# Varying an antibody Fv against a bacterial globin

The target was a globin domain-containing protein from Alphaproteobacteria.

Target sequence: MAYSYSAAVEASLERIAELGIDPTSHVYDRLFATHPDMKPHFWRDQDGAIRGEMLAKVFEAILDFIGERRYASHMIRNEIITHEGYDVPRDIFATFFATVGRTLKDLLGDDWTAETDHAWSAMLNDIDAYVRATPRVGAAA

The site comprised a helical stretch from target Glu10 to Leu19, the loop that follows it, helical residues Ala56, Phe59 and Leu63, and a loop bearing Asp110 and Asp111.

Starting Fv: VH: QVQLVQSGAEVKKPGASVKVSCKAFGYNLTDYSLHWVRQAPGQGLEWVGWIFSRYGLIRYAQKFQGRVTMTRDTSISTAYMELSRLRSDDTAVYYCARNSDEPGAAGLGYWGQGTMVTVSS VL: DIQMTQSPSSVSASVGDRVTIACQASQSVRSFLNWYQQRPGKAPQLLIYKASTLHSGVPSRFSGSGSGTDFTLTINSLQPEDFATYYCQQTDSRPYTFGGGTKLEIK

The predicted pose of the binder on its target:
């Protein structure tokens, strides 16, 4: 199933790859600037491999979310439940996807059109709805 | 240092397939796009396509759509280009190439040594 | 496909000369234009990306200019190692087409 934002979001991901831009360090630099409390969770990631794998999973989830939505919503929900069990706020997940979007906007410059901007905003609203709709740990149990 | 090392020259008959390998050293294959470019003898450069291993994104020039397949095995840091239903005008040196370290440019800063593929009956 | 036209197709020059090579796109490629040098029997090497930025390690006698459809590579004070074939390439839209090449020969 294709959503109104799917084509433009996919095109932006393809363009970042075509231009040979690795967004990994830029995404995490922005995330850590806005949420310094997240930095200790990556202290063992000396070569960036864990951060790279996590970003690849996020892009995989986005590609599924804009497509068939077979597992992205369940992945997001399961990560929220697991992290709330460790007292990590659920808004961090929505913030992470928004951080990716803002980072790609900065990196793409002129390739980031008004259509791209509207598409990312619409997708992020849908992702936020999934985050907000996920039952709280203990409330559902 | 970044290095791309390609498989050796191949001689094929029309109608056959060829699979060229490109082993990456000095960087993680998943972090950058890898392009394939060919050059027929005495001719210019022709873009075939690219693969970005991290996301599994693959794009081919329309001319090759349906005959080319680009894959990778990240466990051995190796990318592959397979071209099927070979014709005599597929005779060329085939290069793999990676984007330079400078983002936003899409310039191909690192090139393999090339693989000569000769298609003759 | 965006057609990339290089001129001249070949040029003869002497060491110390200044040479210019033109590249014209069939439609605007903005500034997404690269230049490559290829010596005989070797893989191409990136010289300039994004129309005017020198790739790391490239001598300052090379320069690029232009935007939109018209681009120029300039080589000041030619050196013996500069006798090679030069290609432009656009990366604005797929397929990322190359120019036909300009062969720079010793006079």

Binder residues carry H: for the heavy chain or L: for the light chain, and unprefixed residues belong to the target. Numbering is sequential along each chain. All structures and binding effects described here were computed, not measured.

## Round 1: H:asparagine 99 to tyrosine

The starting design, the first running best, had no reliable pose, so the contacts of H:Asn99 in CDR-H3 were unknown. Tyrosine here was predicted to make a poorer binder. The pose stayed uncertain, leaving the result unexplained.

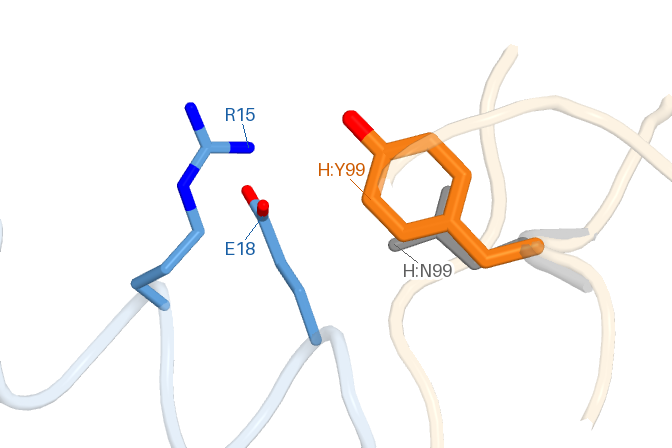
H:asparagine 99 to tyrosine, with the old binder laid onto the new pose, shows the old side chain in gray, the new in orange and target Arg15 and Glu18 in blue. Throughout, dashed lines are the polar contacts of just the one model drawn; a bond that most other predictions lack is treated as absent in the text.

## Round 2: H:phenylalanine 52 to methionine

H:Phe52 in CDR-H2 likewise had no assignable contacts. For predicted binding, methionine was detrimental. Again, no dependable pose emerged to suggest why.

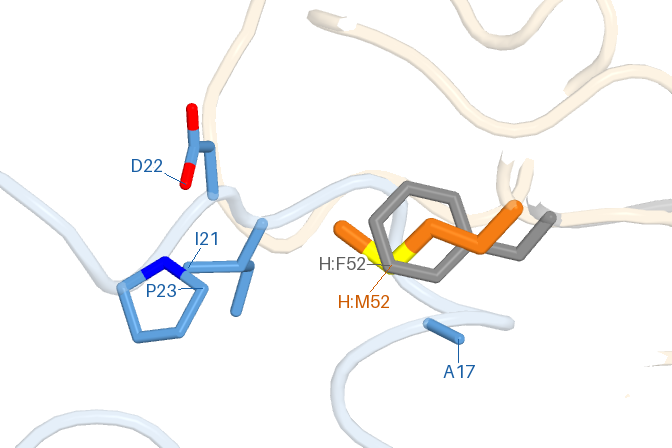
H:phenylalanine 52 to methionine is shown with target Ala17, Ile21, Asp22 and Pro23.

## Round 3: H:tyrosine 55 to tryptophan

The partners of H:Tyr55, also in CDR-H2, were unknown. Predicted binding after the mutation to tryptophan was far stronger, and this variant became the running best. H:Trp55 nestled against target Leu13, Ile16, Ala17, Phe59 and Leu63. The larger indole ring probably covered this hydrophobic patch better than tyrosine could, anchoring the Fv.

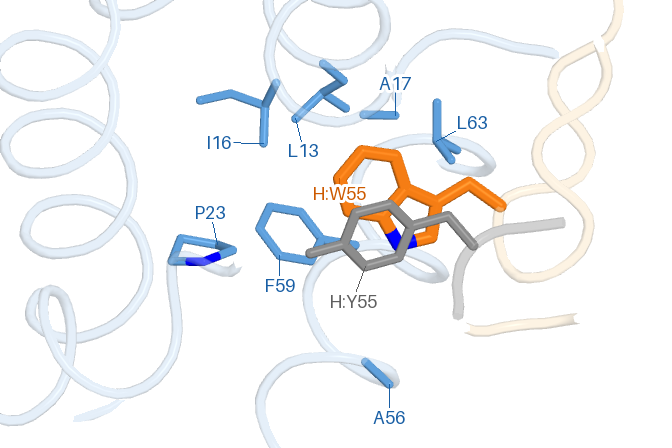
H:tyrosine 55 to tryptophan is shown with target Leu13, Ile16, Ala17, Pro23, Ala56, Phe59 and Leu63.

## Round 4: L:aspartate 92 to glutamate

L:Asp92 in CDR-L3 only grazed target Arg15. With glutamate in place, the binder roughly matched the running best in the predictions, and aspartate stayed. The contact remained marginal, so a longer side chain of the same charge apparently added little.

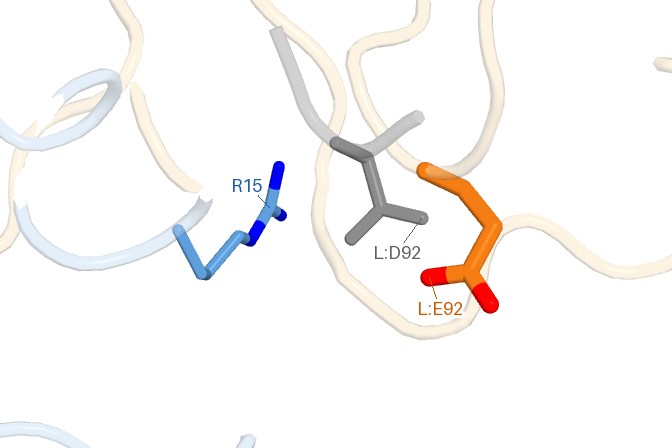
L:aspartate 92 to glutamate is shown with target Arg15.

## Round 5: H:phenylalanine 52 to leucine

In the running best, H:Phe52 rested on target Ala17. For the binder carrying leucine, the computed association was strongly disfavored. The Fv could no longer be placed reliably, suggesting that a branched hydrophobic group could not replace the flat ring.

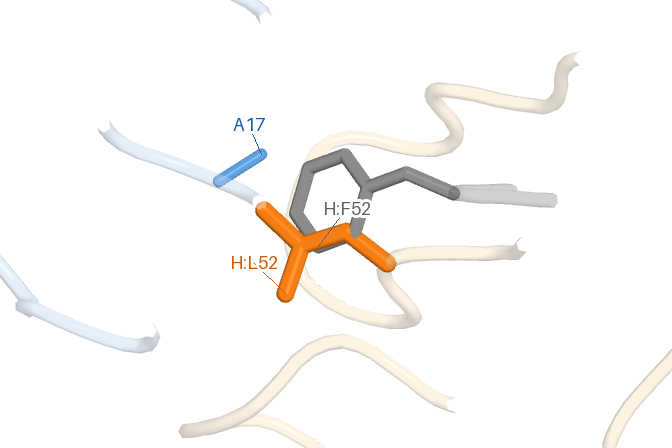
H:phenylalanine 52 to leucine is shown with target Ala17.

## Round 6: L:phenylalanine 32 to valine

L:Phe32 in CDR-L1 lightly brushed target Arg15, Leu19 and Asp111. Valine gave a binder predicted to be on par with the running best and was not kept. Only a faint contact with Arg15 remained, implying that the ring had contributed little at this stage.

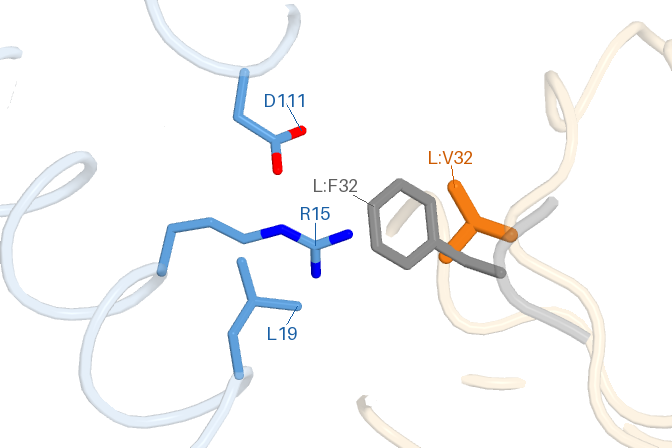
L:phenylalanine 32 to valine is shown with target Arg15, Leu19 and Asp111.

## Round 7: H:tryptophan 55 to lysine

H:Trp55 covered the target's hydrophobic patch around Ile16 and Phe59. Lysine was highly detrimental to modelled binding, and the pose became uncertain. A flexible, charged side chain presumably offered less nonpolar surface and was costly to bury.

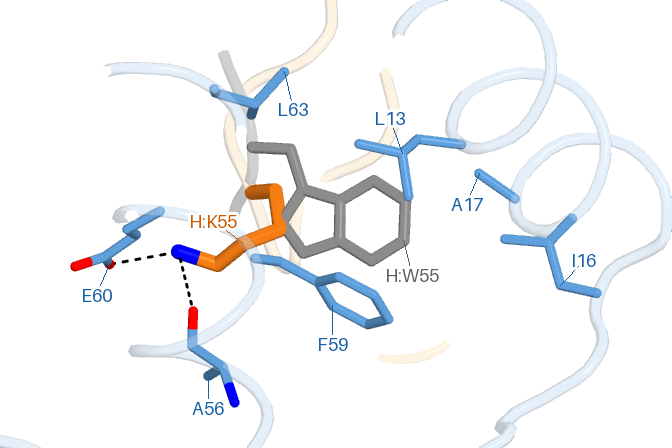
H:tryptophan 55 to lysine is shown with target Leu13, Ile16, Ala17, Ala56, Phe59, Glu60 and Leu63.

## Round 8: L:arginine 30 to alanine

L:Arg30 in CDR-L1 formed a salt bridge with target Asp111 but also lay near the positive charge of Arg15. Binding after the mutation to alanine was predicted to be far weaker. No trustworthy pose remained. The salt bridge probably mattered more than any relief from repulsion.

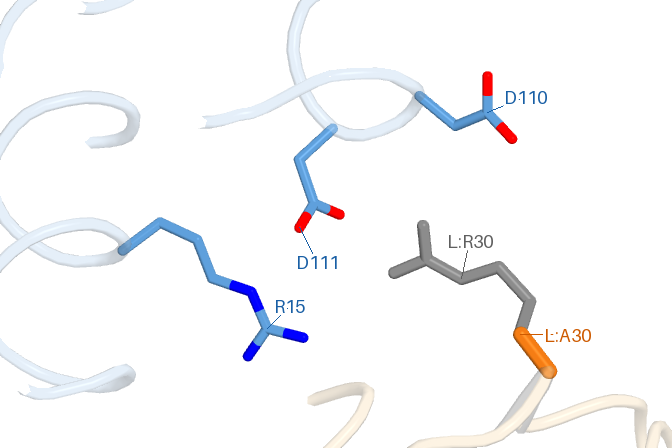
L:arginine 30 to alanine, with the variant laid onto the earlier pose, is shown with target Arg15, Asp110 and Asp111.

## Round 9: H:arginine 59 to tryptophan

H:Arg59 in CDR-H2 made salt bridges with target Glu10 and Glu14 and lay against the latter. With tryptophan in place, the binder was computed to perform about as well as the running best, and arginine stayed. H:Trp59 merely skimmed Glu14, but L:Arg94 gained packing against Glu14 and Glu18, and L:Tyr96 gained a hydrogen bond to Arg15. These gains may have offset the lost salt bridges.

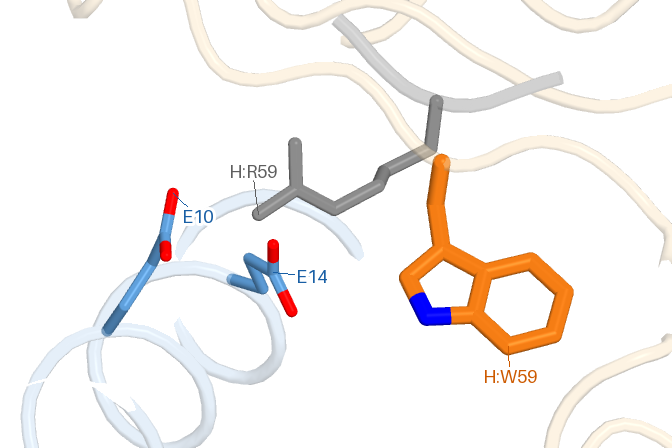
H:arginine 59 to tryptophan is shown with target Glu10 and Glu14.

## Round 10: L:tyrosine 96 to phenylalanine

L:Tyr96 in CDR-L3 leaned on target Glu18 and hydrogen-bonded to it. For the binder carrying phenylalanine, the predicted association was favored, and the mutation joined H:Trp55 in the running best.

The ring still lay against Glu18, without the hydrogen bond. Elsewhere, H:Ser33 gained a hydrogen bond to the Ala17 backbone, H:Asn99 met Gly20, and the L:Asp92 backbone hydrogen-bonded to Arg15. Removing the hydroxyl may have let both chains settle more snugly.

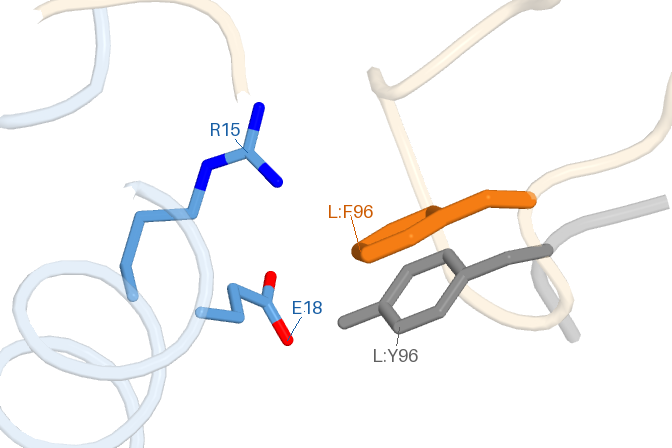
L:tyrosine 96 to phenylalanine is shown with target Arg15 and Glu18.

## Round 11: H:alanine 106 to leucine

H:Ala106 in CDR-H3 scarcely reached target Glu18 and Leu19. Leucine was predicted to make a poorer binder than the running best. It pressed against both residues, but H:Asn99 lost its contact with Gly20. The added bulk may have improved local packing at the expense of the surrounding fit.

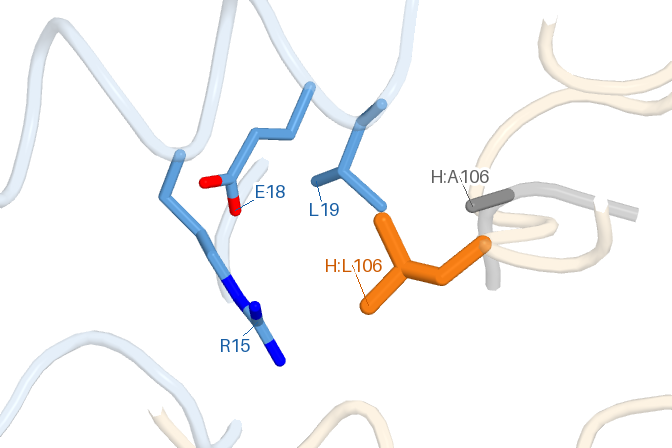
H:alanine 106 to leucine is shown with target Arg15, Glu18 and Leu19.

## Round 12: H:serine 33 to histidine

H:Ser33 in CDR-H1 hydrogen-bonded to the backbone of target Ala17. As far as predicted binding went, histidine was severely detrimental. It preserved that bond and added packing against Ala17, but H:Trp50 lost its packing there and H:Asn99 came away from Gly20. The ring probably crowded its neighbors.

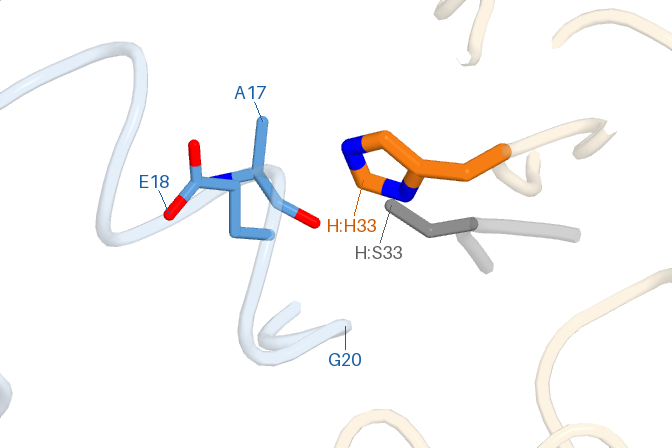
H:serine 33 to histidine is shown with target Ala17, Glu18 and Gly20.

## Round 13: H:phenylalanine 52 to valine

H:Phe52 still sat against target Ala17. Computed binding after the mutation to valine was far weaker, with no well-defined pose. Together with the methionine and leucine results, this suggested a need for aromatic shape beyond simple hydrophobicity.

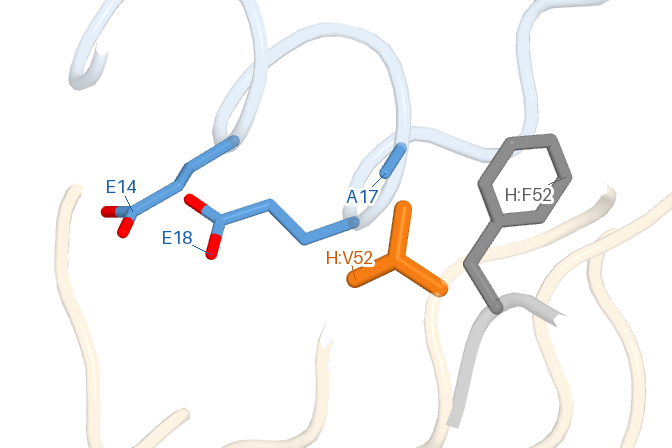
H:phenylalanine 52 to valine, with the variant laid onto the earlier pose, is shown with target Glu14, Ala17 and Glu18.

## Round 14: H:serine 33 to alanine

H:Ser33, hydrogen-bonded to the target's Ala17 backbone, was next changed to alanine. With this mutation, the binder was predicted to outperform the running best, and it was carried forward. H:Ala33 had only a glancing contact with Ala17. Since histidine kept the bond and alanine lost it, small size seemed to matter more here than hydrogen bonding. Alanine may also have avoided the cost of stripping water from a hydroxyl.

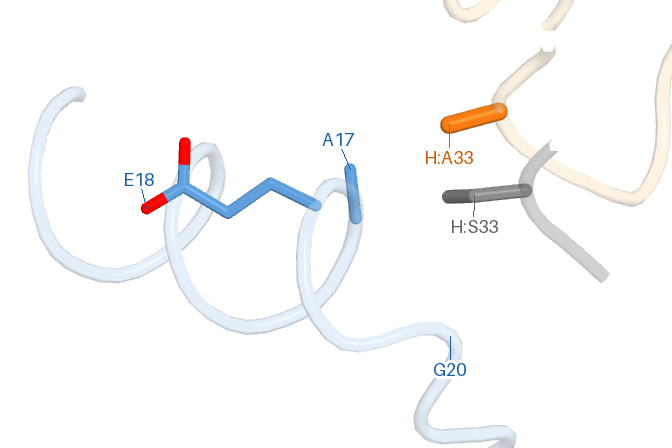
H:serine 33 to alanine is shown with target Ala17, Glu18 and Gly20.

## Round 15: L:threonine 91 to serine

L:Thr91 in CDR-L3 hydrogen-bonded through its backbone to target Arg15. With serine, the modelled association was on par with the running best, and threonine stayed. The bond survived, as it required no particular side chain. H:Leu57 gained contact with Leu13 and L:Arg94 with Glu18, while H:Gly104 formed a backbone-to-backbone hydrogen bond with Leu19. Lost packing of H:Arg54 against Ala56 and H:Trp55 against Ala17 may have balanced these gains.

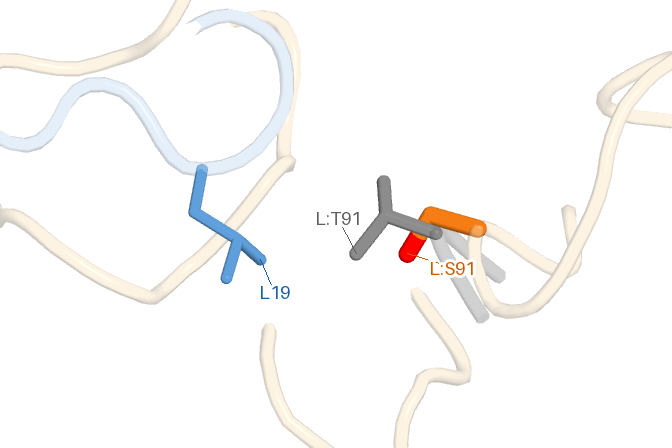
L:threonine 91 to serine is shown with target Leu19.

## Round 16: H:arginine 54 to lysine

H:Arg54 in CDR-H2 lay against target Ala56. Lysine gave a binder expected to be about as good as the running best and was not adopted. It made no consistent target contact, so the packing against Ala56 was probably dispensable.

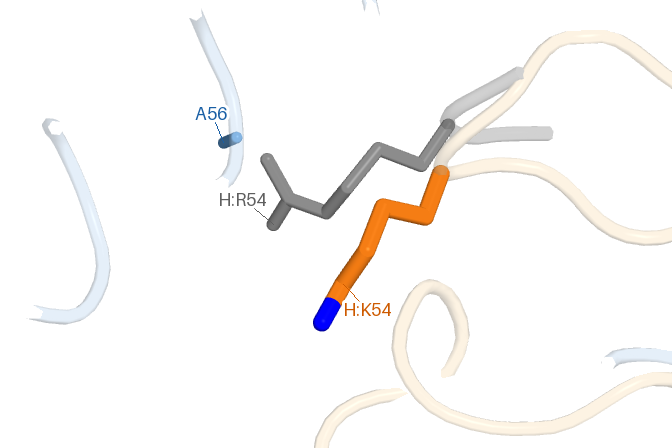
H:arginine 54 to lysine is shown with target Ala56.

## The final design

The best design came from round 14 and combined H:tyrosine 55 to tryptophan, L:tyrosine 96 to phenylalanine and H:serine 33 to alanine. It was predicted to bind far better than the start, with moderate confidence in the modelled interface.

Final Fv: VH: QVQLVQSGAEVKKPGASVKVSCKAFGYNLTDYALHWVRQAPGQGLEWVGWIFSRWGLIRYAQKFQGRVTMTRDTSISTAYMELSRLRSDDTAVYYCARNSDEPGAAGLGYWGQGTMVTVSS VL: DIQMTQSPSSVSASVGDRVTIACQASQSVRSFLNWYQQRPGKAPQLLIYKASTLHSGVPSRFSGSGSGTDFTLTINSLQPEDFATYYCQQTDSRPFTFGGGTKLEIK

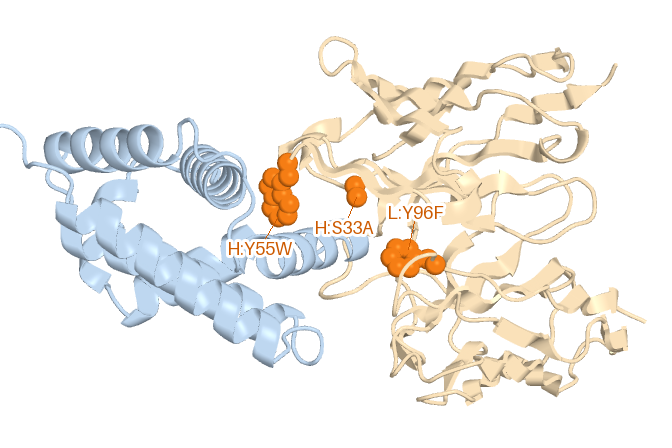
The final complex is shown with the target in pale blue, the binder in pale orange and the side chains that differ from the start as orange spheres.

## What this target wants from a binder

The predictions favored an aromatic anchor in CDR-H2: H:Trp55 on the patch formed by target Leu13, Ile16, Ala17, Phe59 and Leu63, with H:Phe52 against Ala17. Around it, arginines met the target's acidic residues. L:Arg30 paired with Asp111 and appeared important, whereas H:Arg59, paired with Glu10 and Glu14, tolerated tryptophan. L:Arg94 paired with Glu14 and Glu18 but was never varied.

Near target Ala17 to Gly20, the predictions favored overall fit above individual hydrogen bonds, with small side chains at H:Ala33 and H:Ala106 and a ring without a hydroxyl at L:Phe96. They argued against putting lysine on the hydrophobic patch, replacing H:Phe52 with a nonaromatic side chain, truncating L:Arg30, or adding bulk at those alanines.